The target is a bacterial phytanoyl-CoA dioxygenase.

Target sequence: MQKIITKLPDNYNRLIQVGSLEGMFSAVECAGPDVNLIIWRRGALEGDFNALADCLSDSSLEDKSISYPELYLKSTDIIKPADLSLSSHFSTACATIYKDIEDLAELRPGDVEMHTLRSIGHHGYEEADIHDFHSDQDYWRFMACYAGLGTEWIKNEDCIQDDAREGFYYATEEAVHYHFQEGDVWLQSGEGLTGRPPFLHRAPDVTFNKGDKPQKRLMYVADLSMS

Starting minibinder: RRFTPDEIEELIDKMRRRARQGYQEANYDFIFRAGYRVAKRSGLSDDEVRDLMQDFMDEVRRVGRDLAKEVQEAFVDRLEELVDRKR

The two are predicted to dock like this:
Amino acid sequence: MQKIITKLPDNYNRLIQVGSLEGMFSAVECAGPDVNLIIWRRGALEGDFNALADCLSDSSLEDKSISYPELYLKSTDIIKPADLSLSSHFSTACATIYKDIEDLAELRPGDVEMHTLRSIGHHGYEEADIHDFHSDQDYWRFMACYAGLGTEWIKNEDCIQDDAREGFYYATEEAVHYHFQEGDVWLQSGEGLTGRPPFLHRAPDVTFNKGDKPQKRLMYVADLSMS
Amino acid sequence: RRFTPDEIEELIDKMRRRARQGYQEANYDFIFRAGYRVAKRSGLSDDEVRDLMQDFMDEVRRVGRDLAKEVQEAFVDRLEELVDRKR
């Protein structure tokens, strides 16, 4: 059984820890070219996010939600308040997600290009084509983990680039496999046009559950247009 | 700000290389995100960008994973055509 490591590496020059969303975007402005991960580790959240994840339909990784000017105005609440407020059981969890989405939109007006709330079941993890370590396209991707095992990642020095597949990597045998945890909010950067060392990650390689059944992942993902 | 012709060429080349690798969800995600930004920053109207990206999503869903490689390649070709017409 793989050991789940949620502690952040000590003295990792590509990582910045912050204390708020405002701090996160201040850090983007000050981050040097070597930084590819900015994290707000906010701890436990109020609300039953596991129950909410179970209630939502499973997301397909091929499905995208594009924030057009028209859709953005209508879909800053991509979980519409009416849908979320149908059950008082979920009201605290939904309010937290909605507040995060609204706060992001206020801090980065017009910058959210694409966003979605993903509820990913165990069945989706068994399809292995996202379990290879990989890099994203350039620009910061905003992530919030509400339920389940977070994204798995490795340090850039702990990889071997796949010569046959651009954008894919193998972890060295010595690599520590880190995970985000429930409550985490982070920005991750990809390859892009600048040569910035990309953040290397994959869907979690194992299914760890509280109890006897698979735990779903509930994550908000937003792609940001940042000059 | 619009991308320069060199930036567009670099991103289209990257997308094409990823598409030729075959369908993997990480490749699809890269192609989708890079394609959206190229379209948006190359002079296509909001309607053109919406239609292009919606058509790509719909076709990948319609044909499924096993046939999506060709859909990815066709998307990159179509994007390049549209961008070239704006020059």
């Amino acid at each position: 059984m793989q050991k789940i490591i949620t502690k952040l590496p000590d003295n990792y020059n590509r990582l910045i820890q912050v204390g708020s969303l405002e701090g996160m975007f201040s850090a983007v402005e000050c981050a040097g070219p070597d930084v590819n991960l900015i994290i707000w580790r906010r701890g436990a959240l109020e609300g039953d996010f596991n129950a909410l994840a179970d209630c939502l339909s499973d997301s397909s990784l091929e499905d995208k939600s594009i924030s057009y000017p028209e859709l953005y105005l209508k879909s800053t609440d991509i979980i519409k308040p009416a849908d979320l407020s149908l059950s008082s059981h979920f009201s605290t969890a939904c309010a937290t997600i909605y507040k995060d989405i609204e706060d992001l939109a206020e801090l980065r007006p017009g910058d959210v290009e694409m966003h979605t709330l993903r509820s990913i079941g165990h069945h989706g993890y068994e399809e292995a084509d996202i379990h290879d370590f990989h890099s994203d396209q350039d620009y910061w991707r905003f992530m919030a983990c509400y339920a389940g095992l977070g994204t798995e990642w490795i340090k850039n020095e702990d990889c071997i680039q796949d010569d046959a597949r651009e954008g894919f990597y193998y972890a060295t045998e010595e690599a520590v496999h880190y995970h985000f945890q429930e409550g985490d909010v982070w920005l991750q950067s990809g390859e892009g046009l600048t040569g910035r060392p990309p953040f290397l990650h994959r869907a979690p390689d194992v299914t760890f559950n509280k109890g006897d059944k698979p735990q779903k992942r509930l994550m908000y993902v937003a792609d940001l247009s940042m000059s | 700000r619009r991308f320069t012709p060199d930036e567009i060429e670099e991103l289209i080349d990257k997308m094409r290389r990823r598409a030729r690798q075959g369908y993997q969800e990480a490749n699809y995600d890269f192609i989708f995100r890079a394609g959206y930004r190229v379209a948006k920053r190359s002079g296509l109207s909001d309607d053109e960008v919406r239609d292009l990206m919606q058509d790509f999503m719909d076709e990948v869903r319609r044909v499924g994973r096993d046939l999506a490689k060709e859909v990815q390649e066709a998307f990159v070709d179509r994007l390049e055509e549209l961008v070239d017409r704006k020059r």

All structures and outcomes here come from computational prediction, and none was measured.

## Variant 1: K14M, Y36F

With K14M and Y36F in the binder, the modelled interface improved. In helix 1, K14 had hydrogen-bonded to the backbone of target G192, whereas M14 lay against that glycine. In helix 2, F36 kept the tyrosine's packing with target E113 and M114, suggesting that the hydroxyl was dispensable. Binder R33 gained contact with target Q137, while binder Y28 let go of target E62 and K64. Both replacements reduced polarity, but neither could be credited alone. This variant became the template, the design on which further replacements were made.

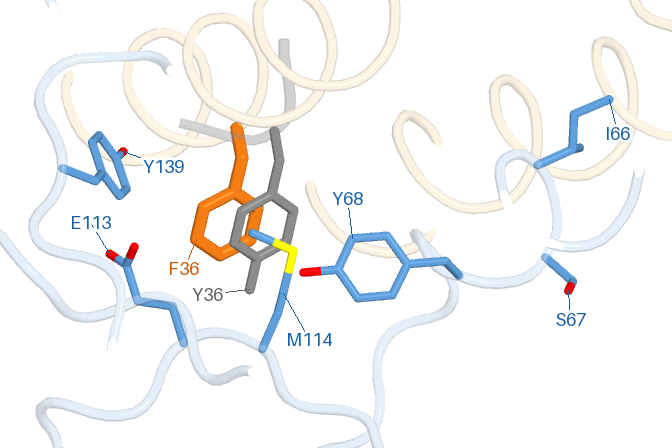
Y36F near target E113 and M114, with the old side chain gray, the new one orange and target residues blue. Each close-up shows one of several predicted models, with close polar atoms joined by dashes; the description keeps to bonds found in a majority of the models.

## Variant 2: E7T, F36L, R61Q

E7T, F36L and R61Q made the modelled interface deteriorate sharply, leaving no reliable pose. In the template, E7 in helix 1 had rested on target L193, while R61 in helix 3 had no consistent partner. Leucine at 36 was still hydrophobic but lacked the broad ring that had covered target E113 and M114, a possible cost. The template was kept.

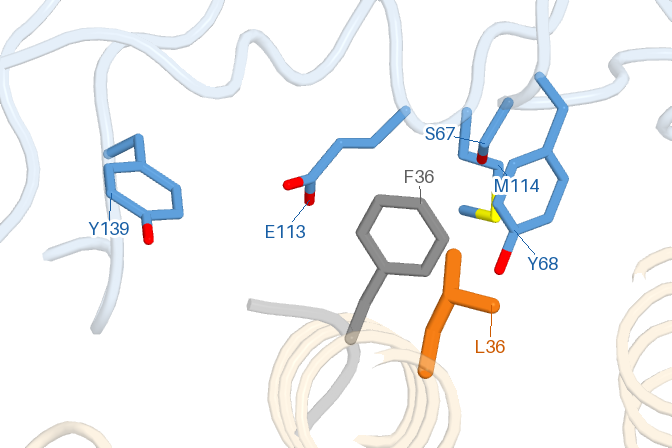
F36L with target Y68, E113, M114 and Y139.

## Variant 3: Q21E, E25Q, R41K

After Q21E, E25Q and R41K, the modelled interface deteriorated so far that the binder could not be placed with confidence. Q21, in helix 1, had packed against target R165 and E166 and hydrogen-bonded to the E166 backbone. Glutamate lacks the amide hydrogen bond donor and might also have repelled E166. In helix 2, E25 and R41 had only grazed the target. All three replacements were dropped.

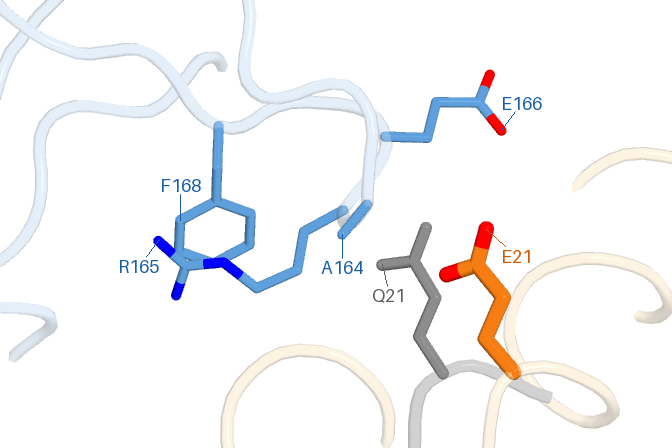
Q21E beside target R165, E166 and F168.

## Variant 4: F3V, E7M, F36K

Combining F3V, E7M and F36K caused a large deterioration of the modelled interface, with no dependable pose. F3, in the N-terminal loop, and E7 had both leaned on target L193. Valine shortened the reach toward that leucine, and lysine put a flexible, charged chain where a ring had met target M114. Either could have mattered, and the template stood.

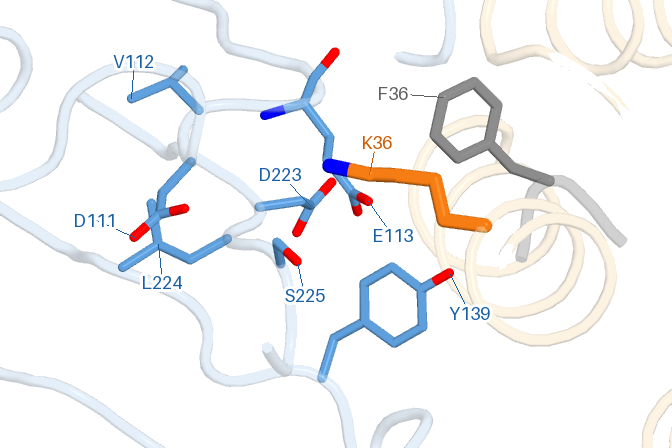
F36K near target E113 and Y139, with the variant laid onto the earlier design's pose.

## Variant 5: Y23R, Q24Y

The modelled interface deteriorated heavily with Y23R and Q24Y, both in the loop before helix 2. Y23 had lacked a stable partner, and R23 merely brushed target D129. Q24 had touched target F168, while the larger Y24 also reached D129 and R165. Despite some new contacts elsewhere, binder N27, F32 and A34 lost their packing on target F168, M114 and Q137, respectively. Extra bulk in the loop may have unseated the helix. Neither replacement was retained.

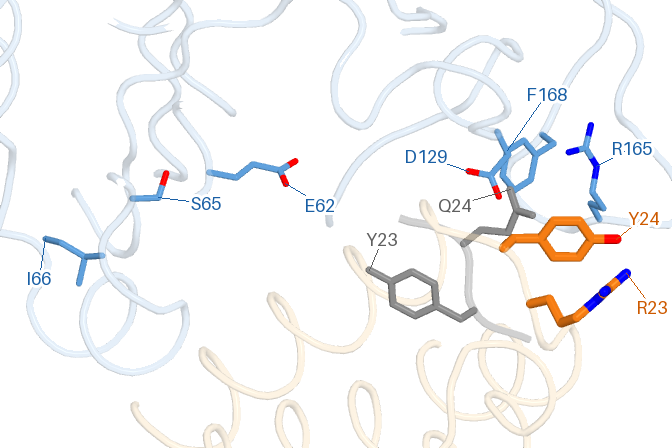
Y23R and Q24Y with target E62, D129, R165 and F168.

## Variant 6: A26V, N27Y

A26V and N27Y, near the start of helix 2, led to a steep deterioration of the modelled interface. A26 had sat against target H134 and F168; valine kept F168 but exchanged H134 for D129 and I130. Y27 preserved the asparagine's contact with F168 and added a hydrogen bond to the target E166 backbone. However, the binder shifted, and its R33 and A34 lost contact with target D136 and Q137, respectively. One of the larger side chains may have forced that movement. The template was unchanged.

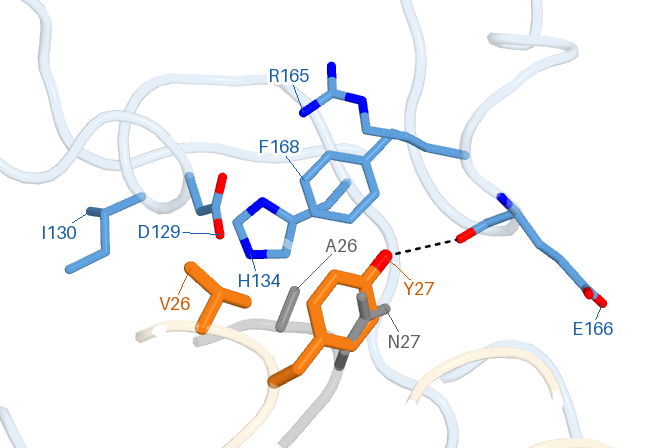
A26V and N27Y among target D129, I130, H134, E166 and F168.

## Variant 7: N27Y, R65K

When N27Y was paired with R65K, the modelled interface deteriorated greatly. Y27 again bonded to the backbone of target E166 and lay on F168. In helix 4, the salt bridge from R65 to target D129 gave way to a hydrogen bond from K65 to the target E127 backbone. The binder moved, and its F3, M14 and R18 lost packing on target L193, packing on G192 and the backbone bond to E166, respectively. A second shift with Y27 cast suspicion on the tyrosine, and the pair was discarded.

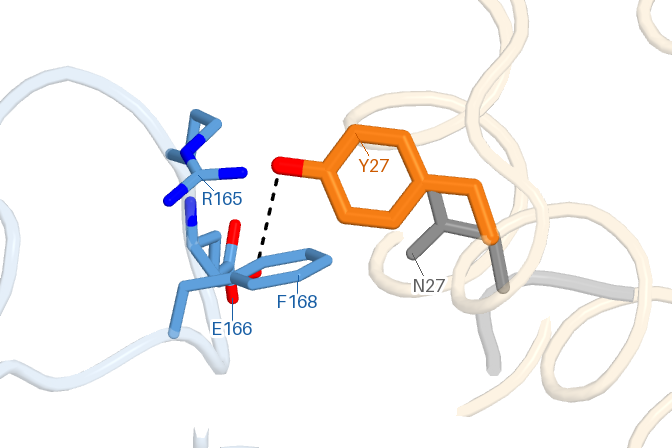
N27Y next to target R165, E166 and F168.

## Variant 8: R17H, F32L

R17H and F32L brought a severe deterioration, and the modelled interface had no trustworthy geometry. R17, in helix 1, had formed a salt bridge with target E166, which a shorter, mostly neutral histidine would struggle to maintain. F32, in helix 2, had packed against target M114, and leucine offered less surface for that. The two effects could not be separated, and the template remained.

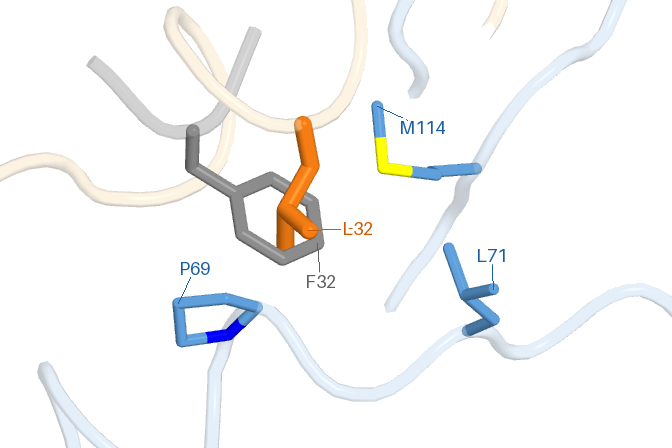
F32L near target L71 and M114, with the variant superimposed on the earlier design's pose.

## Variant 9: F36H, R61N

Under F36H and R61N, the modelled interface deteriorated drastically and the binder's position became uncertain. Histidine kept a ring at 36, but a smaller and more polar one, probably a poorer match for target M114. R61 had made no lasting contact in the template, although a contribution from its positive charge could not be excluded. Neither replacement went forward.

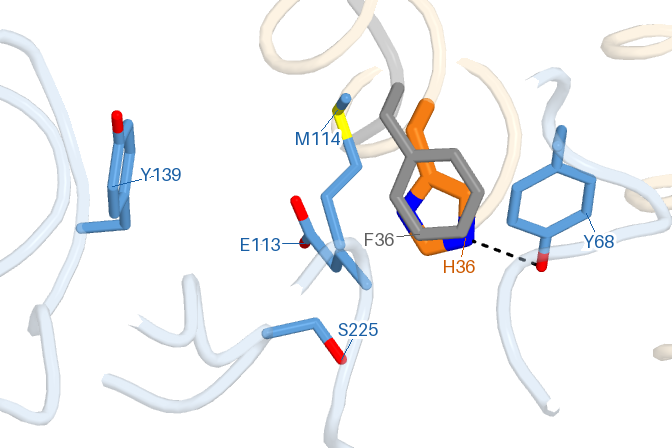
F36H with target Y68, E113, M114 and Y139.

## Variant 10: F3Y, R65L

A major deterioration of the modelled interface followed F3Y and R65L. Where F3 had packed on target L193, Y3 hydrogen-bonded to target Y139. L65 could not replace the arginine's salt bridge to target D129 and found no regular partner. The pose shifted: binder R41 gained a salt bridge to target E113, but R33 lost its bridge to target D136 and A34 left target Q137. The new polar contacts apparently did not make up for the losses, so the template was kept.

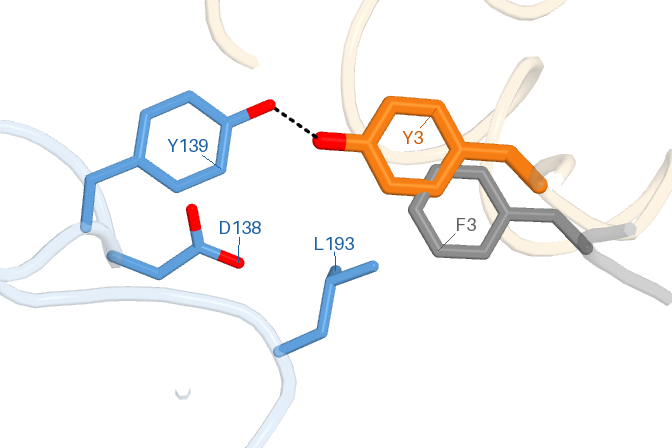
F3Y near target D138, Y139 and L193.

## Variant 11: E10D, R41K, V60L

With E10D, R41K and V60L, the modelled interface deteriorated by a wide margin. Shortening E10 in helix 1 removed its packing against target L193. Position 41 traded a faint contact with target S225 for an equally faint one with E113. In helix 3, L60 reached target I66, where valine had had no steady partner. These modest changes did not readily explain so large an effect. The variant was set aside.

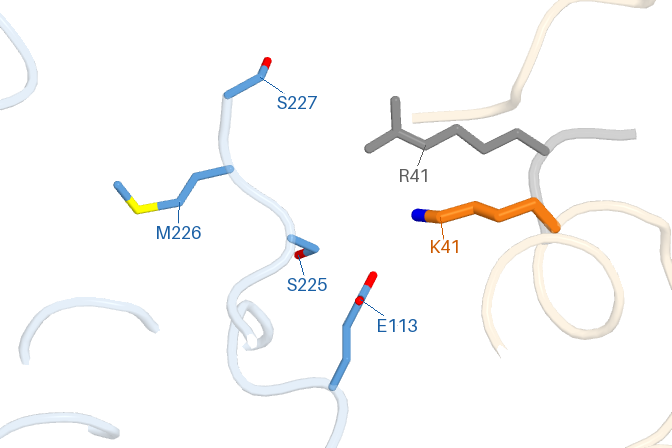
R41K beside target E113 and S225.

## Variant 12: E7I, R18A, F36I

E7I, R18A and F36I left the modelled interface badly deteriorated, without a credible pose. R18, in helix 1, had packed on target E166, bonded to its backbone and formed a salt bridge with target E191. Alanine could supply neither the reach nor the charge. Isoleucines also replaced the side chains resting on target L193 and M114, so the cause was ambiguous. The template stayed in place.

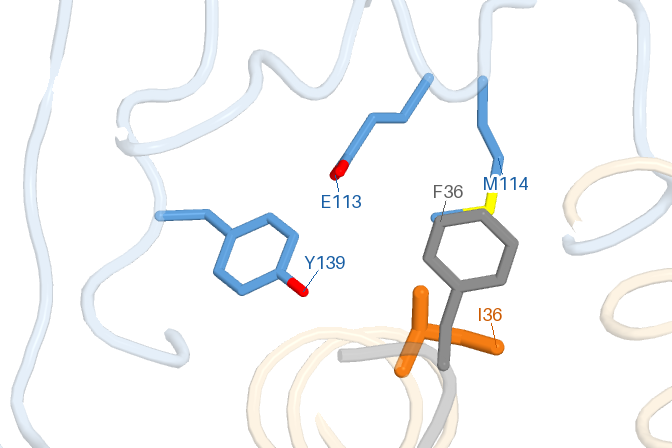
F36I near target E113, M114 and Y139, with the variant overlaid on the earlier design's pose.

## Variant 13: L11M, Q21V, R33E

The set L11M, Q21V and R33E made the modelled interface deteriorate strongly, and no clear pose emerged. R33, in the middle of helix 2, had formed salt bridges with target D136 and D223 and bonded to the target Y139 backbone. Reversing its charge would be expected to repel both aspartates. Valine at 21 also lacked a side-chain donor for target E166, while L11M altered a residue touching target L193. None was adopted.

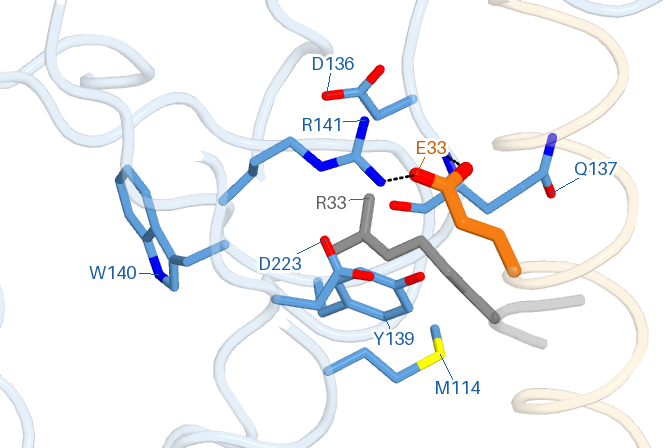
R33E among target D136, Q137, R141 and D223.

## Variant 14: F3K, E25R, R33E

On introducing F3K, E25R and R33E, the modelled interface deteriorated dramatically. E33 formed a salt bridge with target R141, but gave up the arginine's aspartate bridges and sat close to the like-charged target D223. Binder D29 lost its own bridge to R141, so the new pairing may simply have displaced an old one. K3 lost the phenylalanine's hold on target L193. Where E25 had skimmed target L61, R25 packed on target I130 but approached the positive R118. The template was retained.

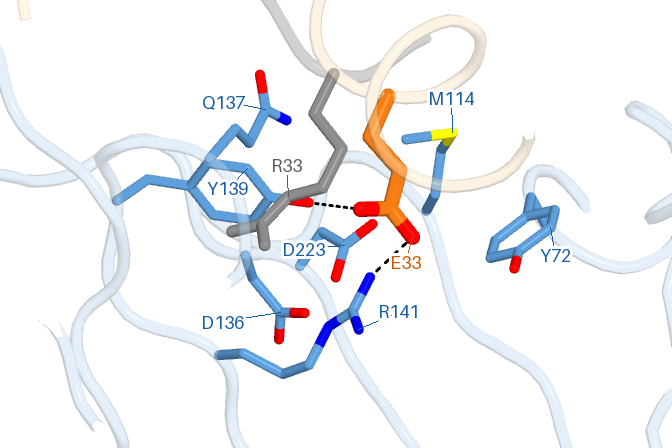
R33E with target M114, Q137, R141 and D223.

## Variant 15: F36L, R37L, M53Q

F36L, R37L and M53Q produced a large deterioration in the modelled interface. L36 still touched target M114 but no longer E113. One helical turn from R33, L37 kept the arginine's packing on target Y139 but could not hydrogen-bond to Q137. In helix 3, Q53 just reached target M114, where methionine had made no stable contact. The pose shifted and binder R33 lost target D136 and Q137, suggesting that these neighboring side chains supported one another. The variant was not kept.

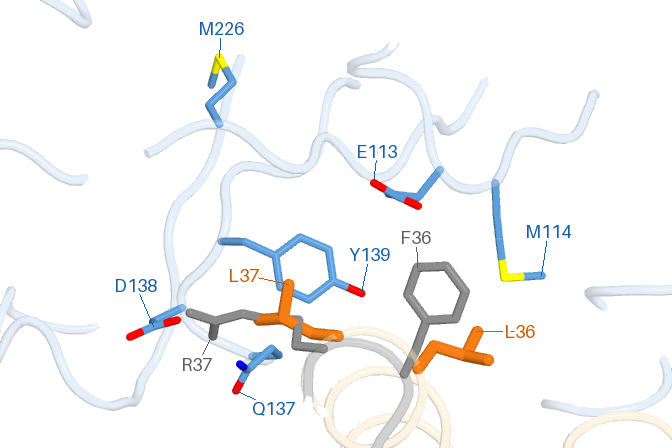
F36L and R37L facing target E113, M114, Q137 and Y139.

## Variant 16: N27Y, R33N, R37T

The modelled interface deteriorated substantially with N27Y, R33N and R37T. Of the arginines' contacts, N33 kept only packing on target Q137 and T37 only packing on Y139, consistent with short, neutral side chains being inadequate there. Y27 once more bonded to the target E166 backbone. The binder shifted again, and its R18 lost the bond to that backbone while Q21 lost packing on target R165 and E166. The template carried on unchanged.

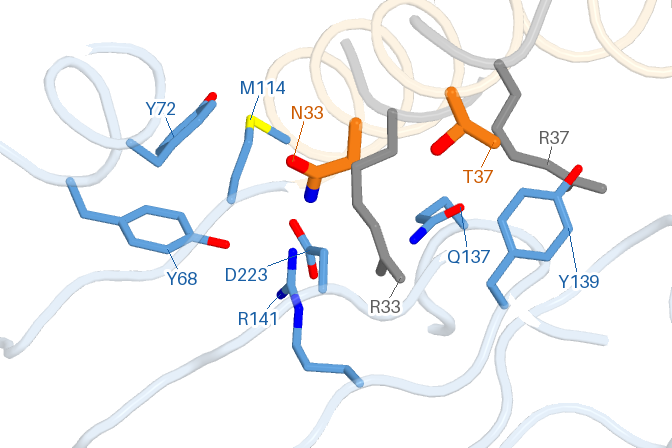
R33N and R37T with target Q137, Y139, R141 and D223.

## Variant 17: F30Y, F36R, R37Q

With F30Y, F36R and R37Q, all in helix 2, the modelled interface deteriorated sharply and no pose could be trusted. F30 had packed against target D136 and Q137, where an added hydroxyl might not fit. Arginine at 36 could in principle pair with target E113, but removed the ring from M114, while Q37 had less reach than the arginine that had bonded to target Q137. All were dropped.

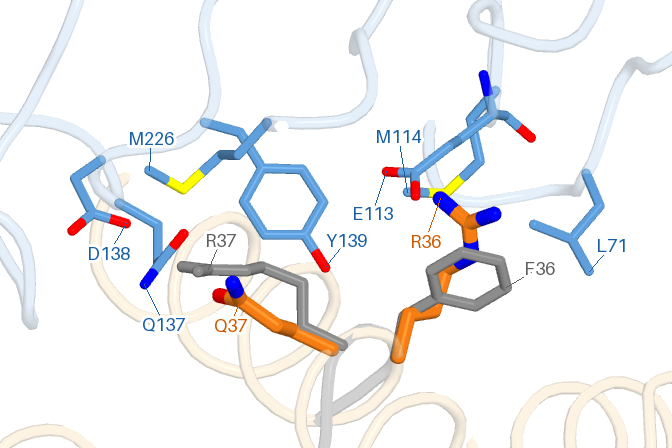
F36R and R37Q near target E113, M114 and Q137, with the variant placed on the earlier design's pose.

## Variant 18: Q24S, A26V, L67G

Q24S, A26V and L67G improved the modelled interface. Position 24 left target F168, and the small serine hydrogen-bonded to target D129. V26 bonded to D129 through its backbone and packed against D129, I130, H134 and F168, extending the alanine's contacts. Position 67, in helix 4, had no consistent target contact before or after. Binder R33 gained a bond to the target Q137 backbone but lost its D136 bridge, and binder N27 left target F168.

A26V had also appeared in variant 6, so its value may have depended on its neighbors, or Y27 may have masked it. No replacement here was isolated, and all three were carried forward.

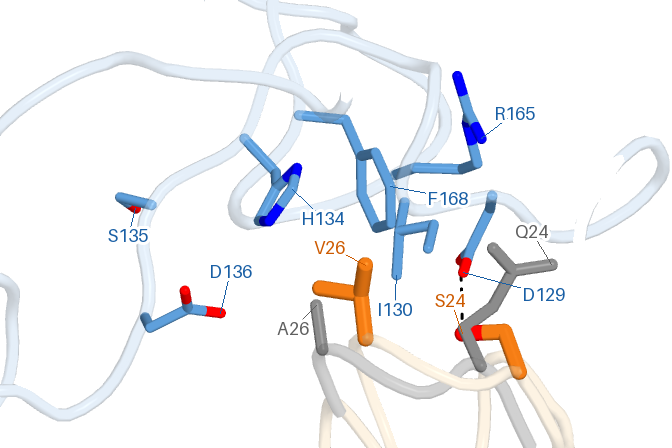
Q24S and A26V with target D129, I130, H134 and F168.

## What the predictions favor

Variant 18 was the best design overall. It carried K14M, Q24S, A26V, Y36F and L67G, and its confidently modelled interface was greatly improved over the start.

Final sequence: RRFTPDEIEELIDMMRRRARQGYSEVNYDFIFRAGFRVAKRSGLSDDEVRDLMQDFMDEVRRVGRDGAKEVQEAFVDRLEELVDRKR

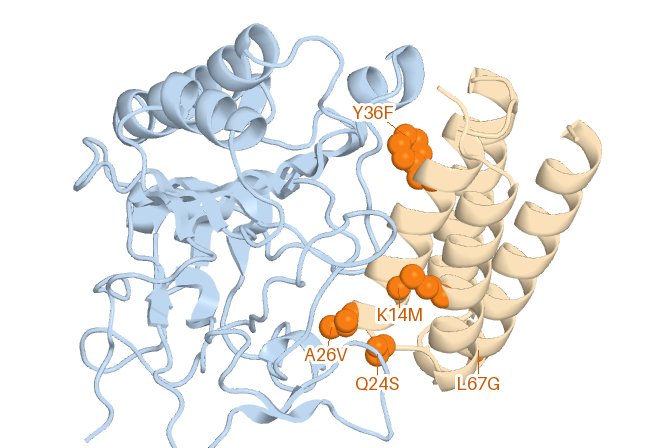
The final complex, with the target pale blue, the binder pale orange and side chains that differ from the start as orange spheres.

Because replacements always came in groups, the preferences at single positions were inferences. Binder helix 2 carried the core of the interface. The predictions favored aromatic rings at 32 and 36 against target I66 and M114, and phenylalanine at 30 against target D136 and Q137. They favored long, positive side chains at 33 and 37, where arginines paired with target D223 and E113 and both bonded to Q137. Binder D29 complemented target K64 and R141.

Around the start of that helix, the best fit came with a small hydrogen bond donor at 24 for target D129 and a compact hydrophobic residue at 26 for target I130, H134 and F168. Along helix 1, R17, R18 and Q21 supplied charge and donors for target E166, M14 covered target G192, and E7, E10 and L11 joined F3 around target L193.

The predictions argued against aliphatic or polar substitutes for the ring at 36, shortening or reversing the charge of R33, shortening R37, tyrosine at 27, and giving up packing on target L193. Extra contacts were no guarantee of improvement, particularly when the binder shifted and lost those it already had.